Researcher: The target is a bacterial type II toxin-antitoxin system HicB family antitoxin, possibly just one domain of it: MSLKLTTTYHQEGKFFVAFCPELGVTSQGKSLEMAEKNLKEAIGLYLEDASPRELKRYRKQPFIKVLDFDLA

The starting minibinder is: MEEEIEEALEEIKKALDENAEKIKAELDDDEYKEAVRDVKVAKHLVRIIIKDNSGDEEELKVYFRIIKHQFRGIPEFSDLGDIIEEFLEELE

Predicted structure:
Amino acid sequence: MSLKLTTTYHQEGKFFVAFCPELGVTSQGKSLEMAEKNLKEAIGLYLEDASPRELKRYRKQPFIKVLDFDLA
Amino acid sequence: MEEEIEEALEEIKKALDENAEKIKAELDDDEYKEAVRDVKVAKHLVRIIIKDNSGDEEELKVYFRIIKHQFRGIPEFSDLGDIIEEFLEELE
């Protein structure tokens, strides 16, 4: 089954924090590649008991935008 | 330092396990599933710290902050935040 999940990454000091907003799952690593790998493992653990009905909501690709927001 | 880190990780893992048993008794089916999933993810973070053999206090602070944040909205885990704050203070 192919799932469409969003992942975001940001750097904190020398480490990368990875986040999946659909699931609220966070992980990190010493490189972008490691943060992504660790996040994929965490997502797998999070979803291991998910029913087919629950997984159905993640079959469609989400729309993603980066908002340029001005604070007054 | 490494010994203190391992001790903190075991206390967090123990607290996660103990609170997981508590939430079985108190949450409805949907809340229970979500909390159990959060426990699995937090234990995965603990395993990453152990596997990487991290001795970097700043890296540990980030890991512990992530774990604390994951449970900030679950009342049965409110004491976990206090436990983590105590360990973070000891790392300084």

Where do they meet?

Modeller: The binder's second helix lies against the target's helical stretch from Asn38 to Tyr46 and reaches the acidic Glu48, Asp49 and Glu54. Its third helix covers target strand residues Phe15, Thr26 and Gln28. All structures here are modelled, so every effect on binding is a prediction, not a measurement.

Researcher: The first step combines Arg37Trp and Gln70His. Binder Arg37 rests against target Tyr46, hydrogen-bonds to its backbone and forms salt bridges with Asp49 and Glu54, while binder Gln70 grazes target Gly24. Is the effect enhancing, neutral or detrimental?

Modeller: Detrimental, by prediction. No reliable pose emerges. Tryptophan cannot replace the salt bridges, a likely cost, though either mutation could contribute.

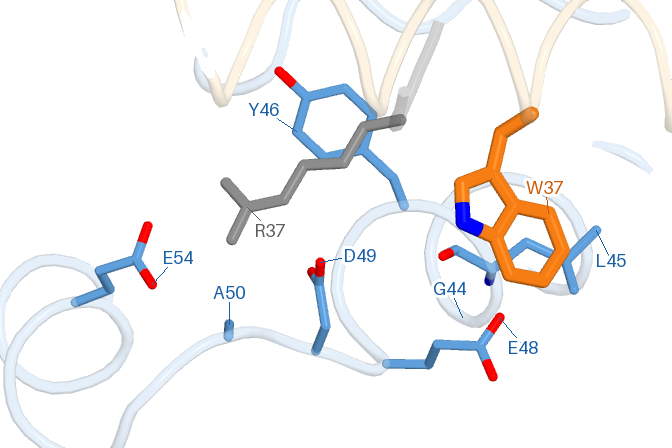
Arg37Trp laid onto the parent's pose near target Tyr46, Asp49 and Glu54, with the old side chain gray, the new one orange and target residues blue. The close-ups each come from a single predicted structure, whose polar contacts are dashed; the text goes by what most predictions agree on, which may be fewer bonds.

Researcher: Is Arg37Glu with Ile66Thr an upgrade? Binder Ile66 leans on target Thr26.

Modeller: No, a predicted downgrade, with uncertain placement. Glutamate probably repels the target acids that arginine pairs with, but this step cannot separate the two mutations.

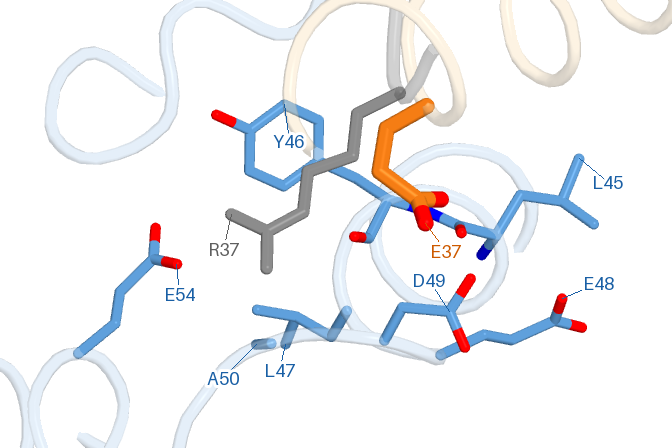
Arg37Glu near target Tyr46, Asp49 and Glu54.

Researcher: What do Arg37Ile and Arg65Val do to binding? Binder Arg65 has no lasting target contact.

Modeller: They are expected to weaken it, and the docking is unresolved. Short, uncharged isoleucine cannot make Arg37's polar links, which makes it the likelier cause.

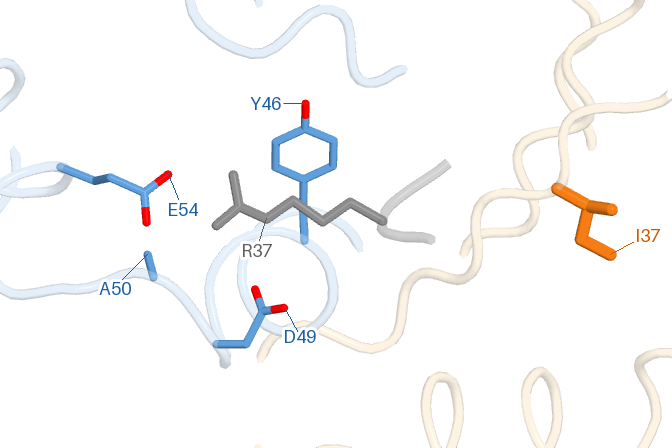
Arg37Ile laid onto the parent's pose near target Tyr46, Asp49 and Glu54.

Researcher: Binder Glu34 only brushes target Tyr46. With Glu34Thr, does the binder become less sticky?

Modeller: No, it is predicted to be about equally sticky. Threonine brushes Tyr46 too, so little seems to change locally. Elsewhere, binder Tyr63 meets target Phe15 and binder Gln70 hydrogen-bonds to target Gly24's backbone, without evident benefit. The parent sequence stays.

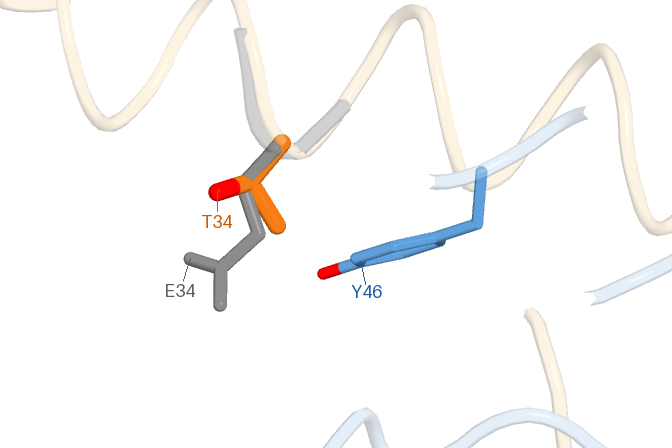
Glu34Thr beside target Tyr46.

Researcher: Binder Val41 nestles against target Val25 and Tyr46. How would you classify Val41Tyr?

Modeller: As detrimental to computed affinity. The binder has no dependable position. A hydrophobic spot that fits valine may lack room for a phenol ring.

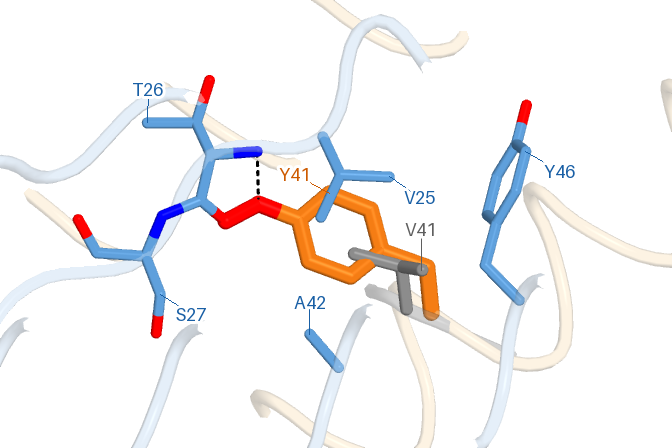
Val41Tyr among target Val25, Ala42 and Tyr46.

Researcher: Binder Lys40 forms a salt bridge with target Glu48. Is Lys40Gly an upgrade?

Modeller: No, a modelled downgrade, without a trustworthy pose. Glycine removes the charge and tends to loosen helices, and either could matter.

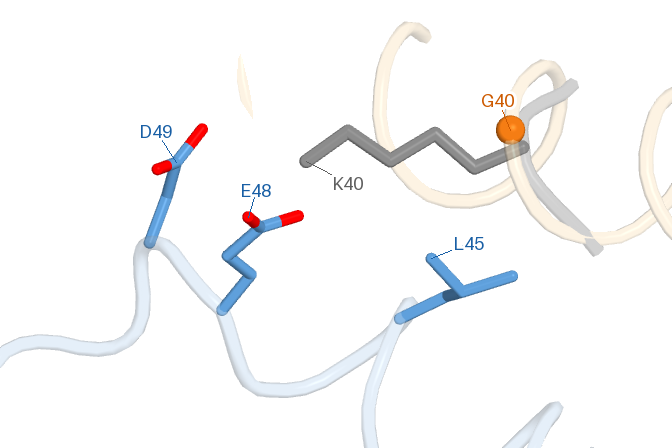
Lys40Gly near target Leu45, Glu48 and Asp49.

Researcher: What does Arg37Glu do alone, replacing the binder's link to target Tyr46, Asp49 and Glu54?

Modeller: It weakens predicted binding and leaves the pose in doubt. So this mutation is harmful without Ile66Thr, consistent with an acidic patch that needs a positive partner.

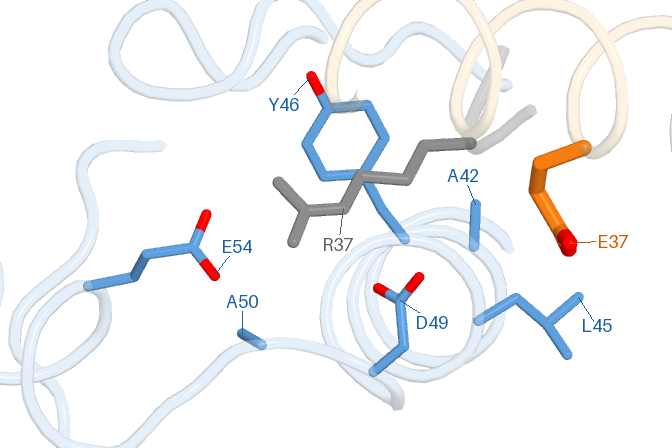
Arg37Glu laid onto the parent's pose near target Tyr46, Asp49 and Glu54.

Researcher: Binder Leu45 touches target Ser27. Does Leu45Gln make the binder less sticky?

Modeller: No, about as sticky in the model. Glutamine keeps that contact and hydrogen-bonds to target Thr26's backbone. The bond may only repay the cost of taking an amide out of water. The mutation is not kept.

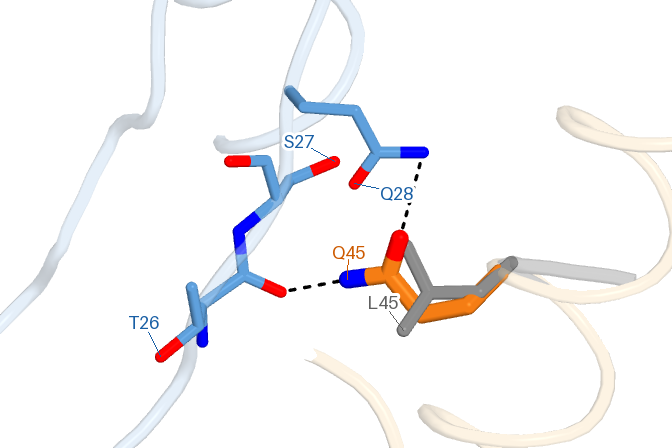
Leu45Gln beside target Thr26, Ser27 and Gln28.

Researcher: Binder His44 lies against target Glu41, Ala42 and Leu45. Is His44Trp enhancing, neutral or detrimental?

Modeller: Roughly neutral, by prediction. Tryptophan retains those neighbours, reaches target Asn38 and hydrogen-bonds to Glu41. However, binder Val41 loses target Val25 and binder Ile48 loses Asn38, so gains and losses may cancel. The starting design remains the parent sequence.

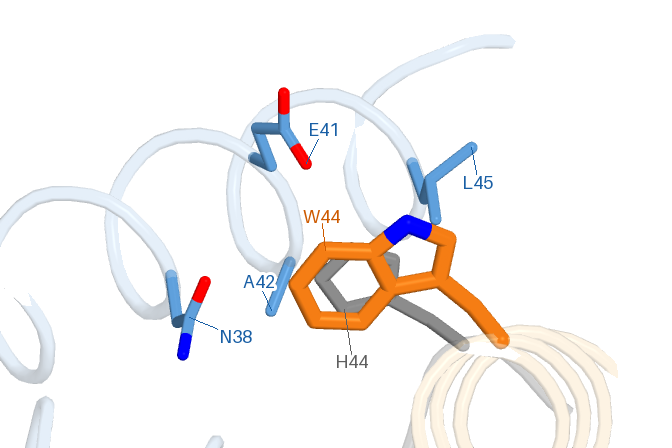
His44Trp against target Asn38, Glu41, Ala42 and Leu45.

Researcher: In the third helix, binder Tyr63 contacts target Gln28, and binder Ile66 contacts target Thr26. Is Tyr63Phe with Ile66Thr an upgrade?

Modeller: Yes, a predicted upgrade, and both enter the parent sequence. Thr66 keeps the Thr26 contact and hydrogen-bonds to Gln28, as does Phe63's backbone. Binder Asp52 also meets target Lys30. Threonine is branched like isoleucine but carries a hydroxyl, which plausibly suits this polar strand, although neither mutation can take sole credit.

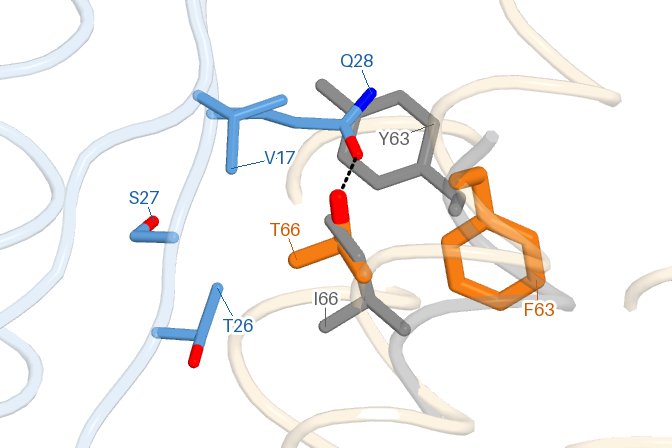
Tyr63Phe and Ile66Thr beside target Thr26, Ser27 and Gln28.

Researcher: Binder Arg37 still holds target Tyr46, Asp49 and Glu54. What does Arg37Tyr do?

Modeller: It greatly weakens computed binding, and no convincing pose remains. Tyrosine offers a ring and a hydrogen-bond donor, but apparently neither substitutes for the positive charge.

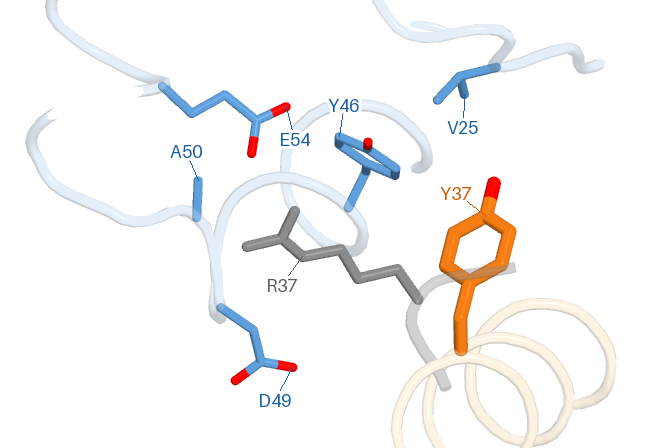
Arg37Tyr near target Tyr46, Asp49 and Glu54.

Researcher: Asp56, in a binder loop, forms a salt bridge with target Lys14 and touches Phe15. Is the Asp56Val variant less sticky?

Modeller: Yes, it is expected to be less sticky. The pose shifts: valine contacts target Glu12 and Phe15, and its backbone hydrogen-bonds to Gln28. Binder Ser54 gains target Phe15, but binder Glu59 loses it, and binder Thr66 leaves target Thr26. The lost salt bridge may have helped align the third helix.

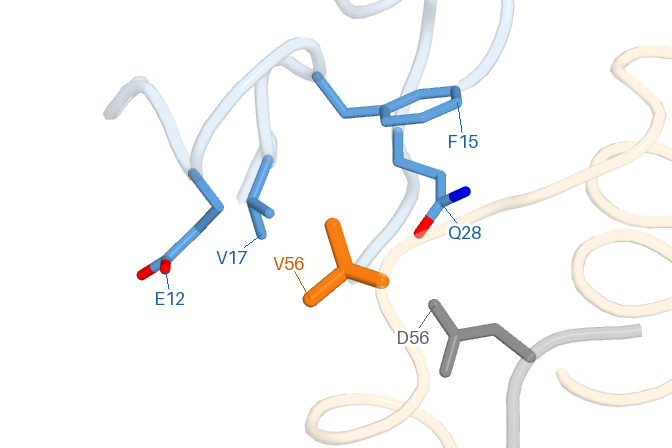
Asp56Val near target Glu12, Phe15 and Gln28, with the old binder laid onto the new pose.

Researcher: Binder Asp38 makes only glancing contact with target Tyr46. How do you classify Asp38His?

Modeller: As enhancing, by prediction, so it joins the parent sequence. Histidine settles against target Gly24 and Tyr46, while binder Lys33 now touches target Asp49 and hydrogen-bonds to its backbone. The ring probably covers Tyr46 better, and shedding a negative charge near an acidic region may help.

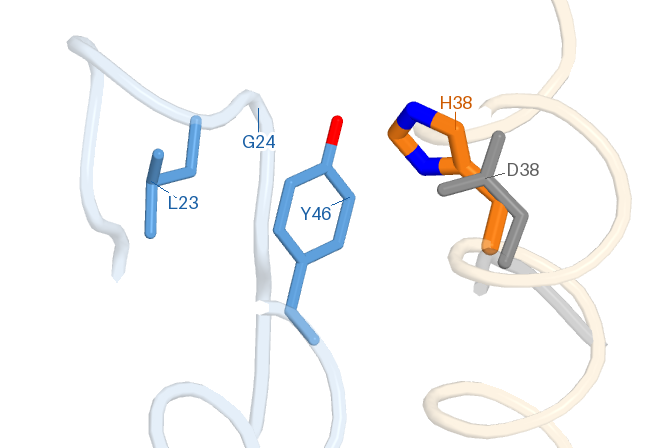
Asp38His beside target Leu23, Gly24 and Tyr46.

Researcher: Besides its Asp49 contacts, binder Lys33 forms a salt bridge with target Glu54, a partner it shares with binder Arg37. Is Lys33Glu with Arg37Gln an upgrade?

Modeller: No, a large predicted downgrade, and the binder cannot be placed reliably. Both positive charges facing Asp49 and Glu54 disappear and a negative one arrives. That probably explains it, though each mutation's share is unknown.

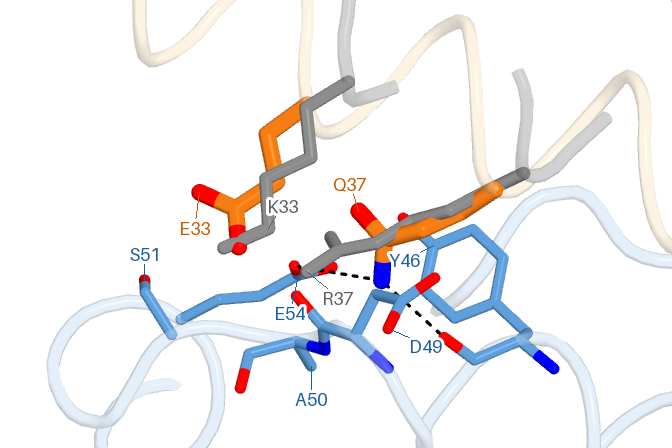
Lys33Glu and Arg37Gln near target Tyr46, Asp49 and Glu54.

Researcher: Binder Ile48 rests against target Asn38. What does Ile48Val do?

Modeller: Nothing notable; modelled binding holds steady. Valine still reaches Asn38, suggesting the extra carbon is dispensable, although binder Gln70 loses a hydrogen bond to target Thr26's backbone. The parent sequence keeps isoleucine.

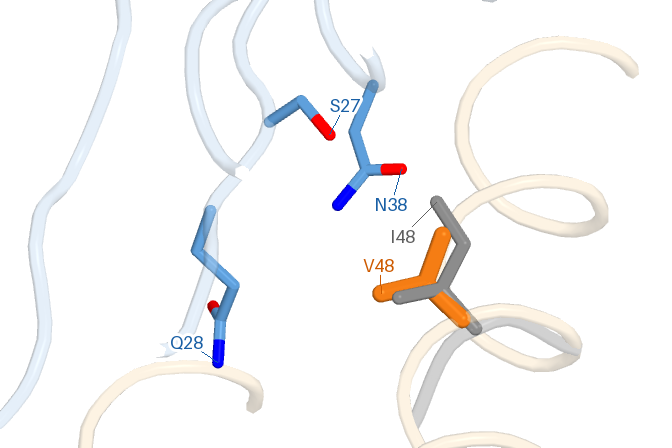
Ile48Val near target Ser27, Gln28 and Asn38.

Researcher: Now Ile48Val, at that same Asn38 contact, comes with Glu85Asp. Glu85, in the binder's fourth helix, has no stable target contact. Is this variant less sticky?

Modeller: No, it is predicted to be stickier, and both are carried forward. Val48 touches Asn38, and Asp85 makes no lasting contact. Since Ile48Val alone is neutral, the gain seems to involve Glu85Asp, alone or in combination, but the contacts do not explain it.

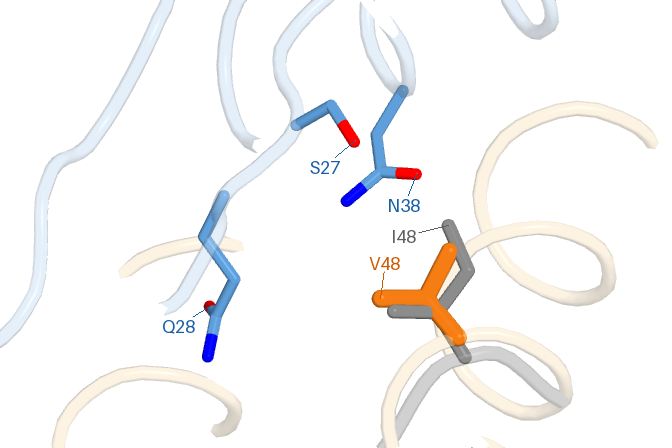
Ile48Val near target Ser27, Gln28 and Asn38.

Researcher: Binder His38 lies against target Tyr46, and binder Leu45 against target Ser27 and Gln28. How do you classify His38Arg with Leu45Ile?

Modeller: As neutral in the prediction, so neither is adopted. Isoleucine keeps both neighbours, while arginine finds no consistent partner and binder Glu34 settles against Tyr46. Binder Val41 loses target Ala42, and binder Ile49 and Thr66 lose their links to Gln28. These losses do not account for the even outcome, though arginine's charge might compensate from a distance.

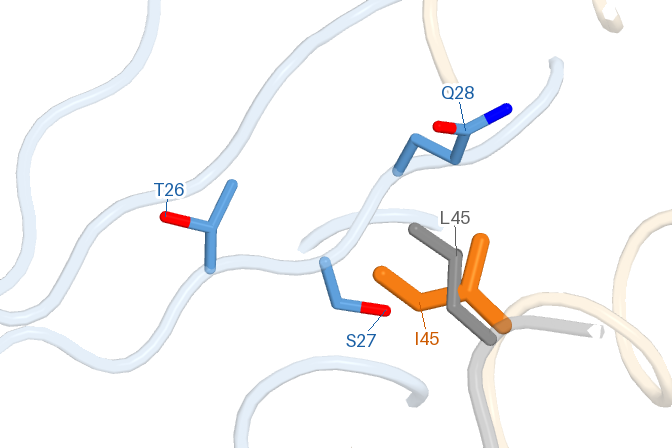
Leu45Ile beside target Thr26, Ser27 and Gln28.

Researcher: Binder Glu34 now hydrogen-bonds to target Tyr46, and binder Asp52 touches target Lys30. Is Glu34Gln with Asp52Asn an upgrade?

Modeller: No, a computed downgrade. Both amides preserve those contacts, but binder Gln70 loses its bond to target Thr26's backbone. That loss also accompanies the neutral Ile48Val step, so it is a weak explanation. Reduced attraction to Lys30 is plausible, but the mutations are not separated.

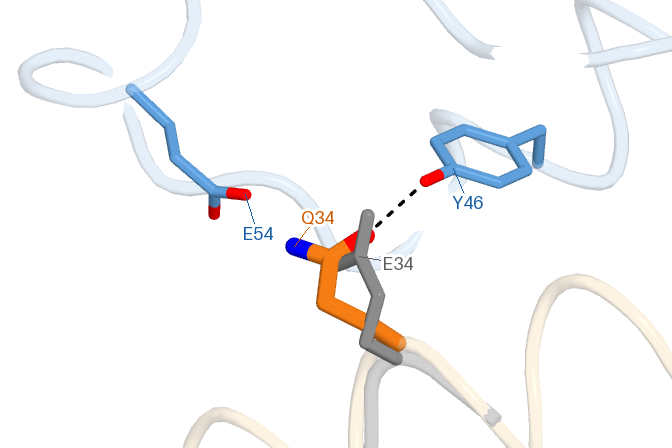
Glu34Gln near target Tyr46 and Glu54.

Researcher: Ile74 sits in a binder loop without a persistent target contact. What does Ile74Arg do?

Modeller: It strengthens predicted binding and enters the parent sequence. Arginine has no persistent contact either. Binder Thr66 gains target Ser27 and binder Gln70 hydrogen-bonds to target Gly24's backbone, while binder Glu59 loses a backbone hydrogen bond to target Gln28. The effect looks indirect, perhaps through reseating of the third helix.

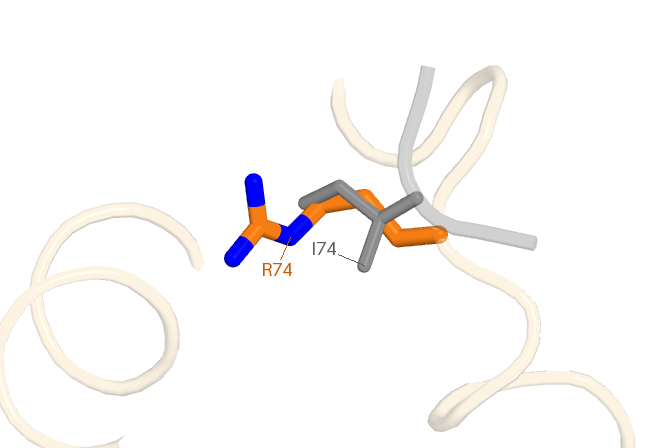
Ile74Arg, with no target residue close enough to be drawn.

Researcher: Which design is best overall?

Modeller: This latest one, carrying Asp38His, Ile48Val, Tyr63Phe, Ile66Thr, Ile74Arg and Glu85Asp. It is predicted to bind far better than the start, with a confidently modelled interface.

Its sequence is: MEEEIEEALEEIKKALDENAEKIKAELDDDEYKEAVRHVKVAKHLVRVIIKDNSGDEEELKVFFRTIKHQFRGRPEFSDLGDIIDEFLEELE

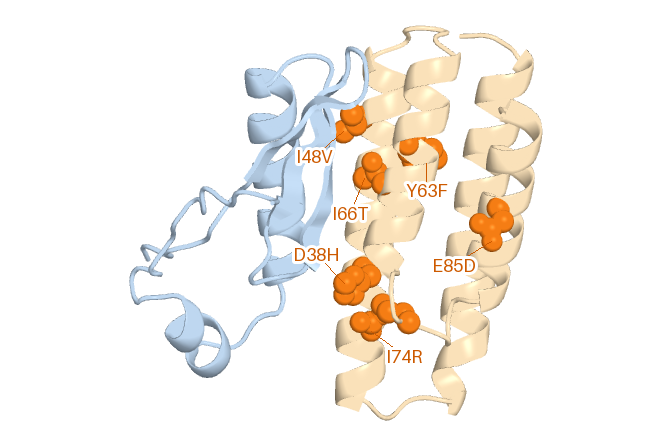
The final complex, with the target pale blue, the binder pale orange and side chains that differ from the start as orange spheres.

Researcher: What does this target want from a binder?

Modeller: The predictions favor positive side chains facing the target's acidic Glu48, Asp49 and Glu54: binder Lys33, Lys40 and especially Arg37. Every variant replacing Arg37 fares worse. Around target Tyr46, they favor compact, hydrophobic valine at binder position 41 and histidine over aspartate at 38.

Along the target's strands, they favor binder Phe63 and Thr66 as a pair hydrogen-bonding to Gln28, with binder Gln70 meeting the backbone of Gly24 and Thr26. Near target Lys14 and Lys30, the preferred charge reverses, favoring binder Asp56 and, less certainly, Asp52. Binder positions 44, 45 and 48 tolerate some variation, while Arg74 and possibly Asp85 seem to help indirectly.

The predictions argue against neutralizing or reversing the charge at binder position 37, and against tyrosine at 41, glycine at 40 or valine at 56. They also suggest that an added contact is worth little when it displaces others.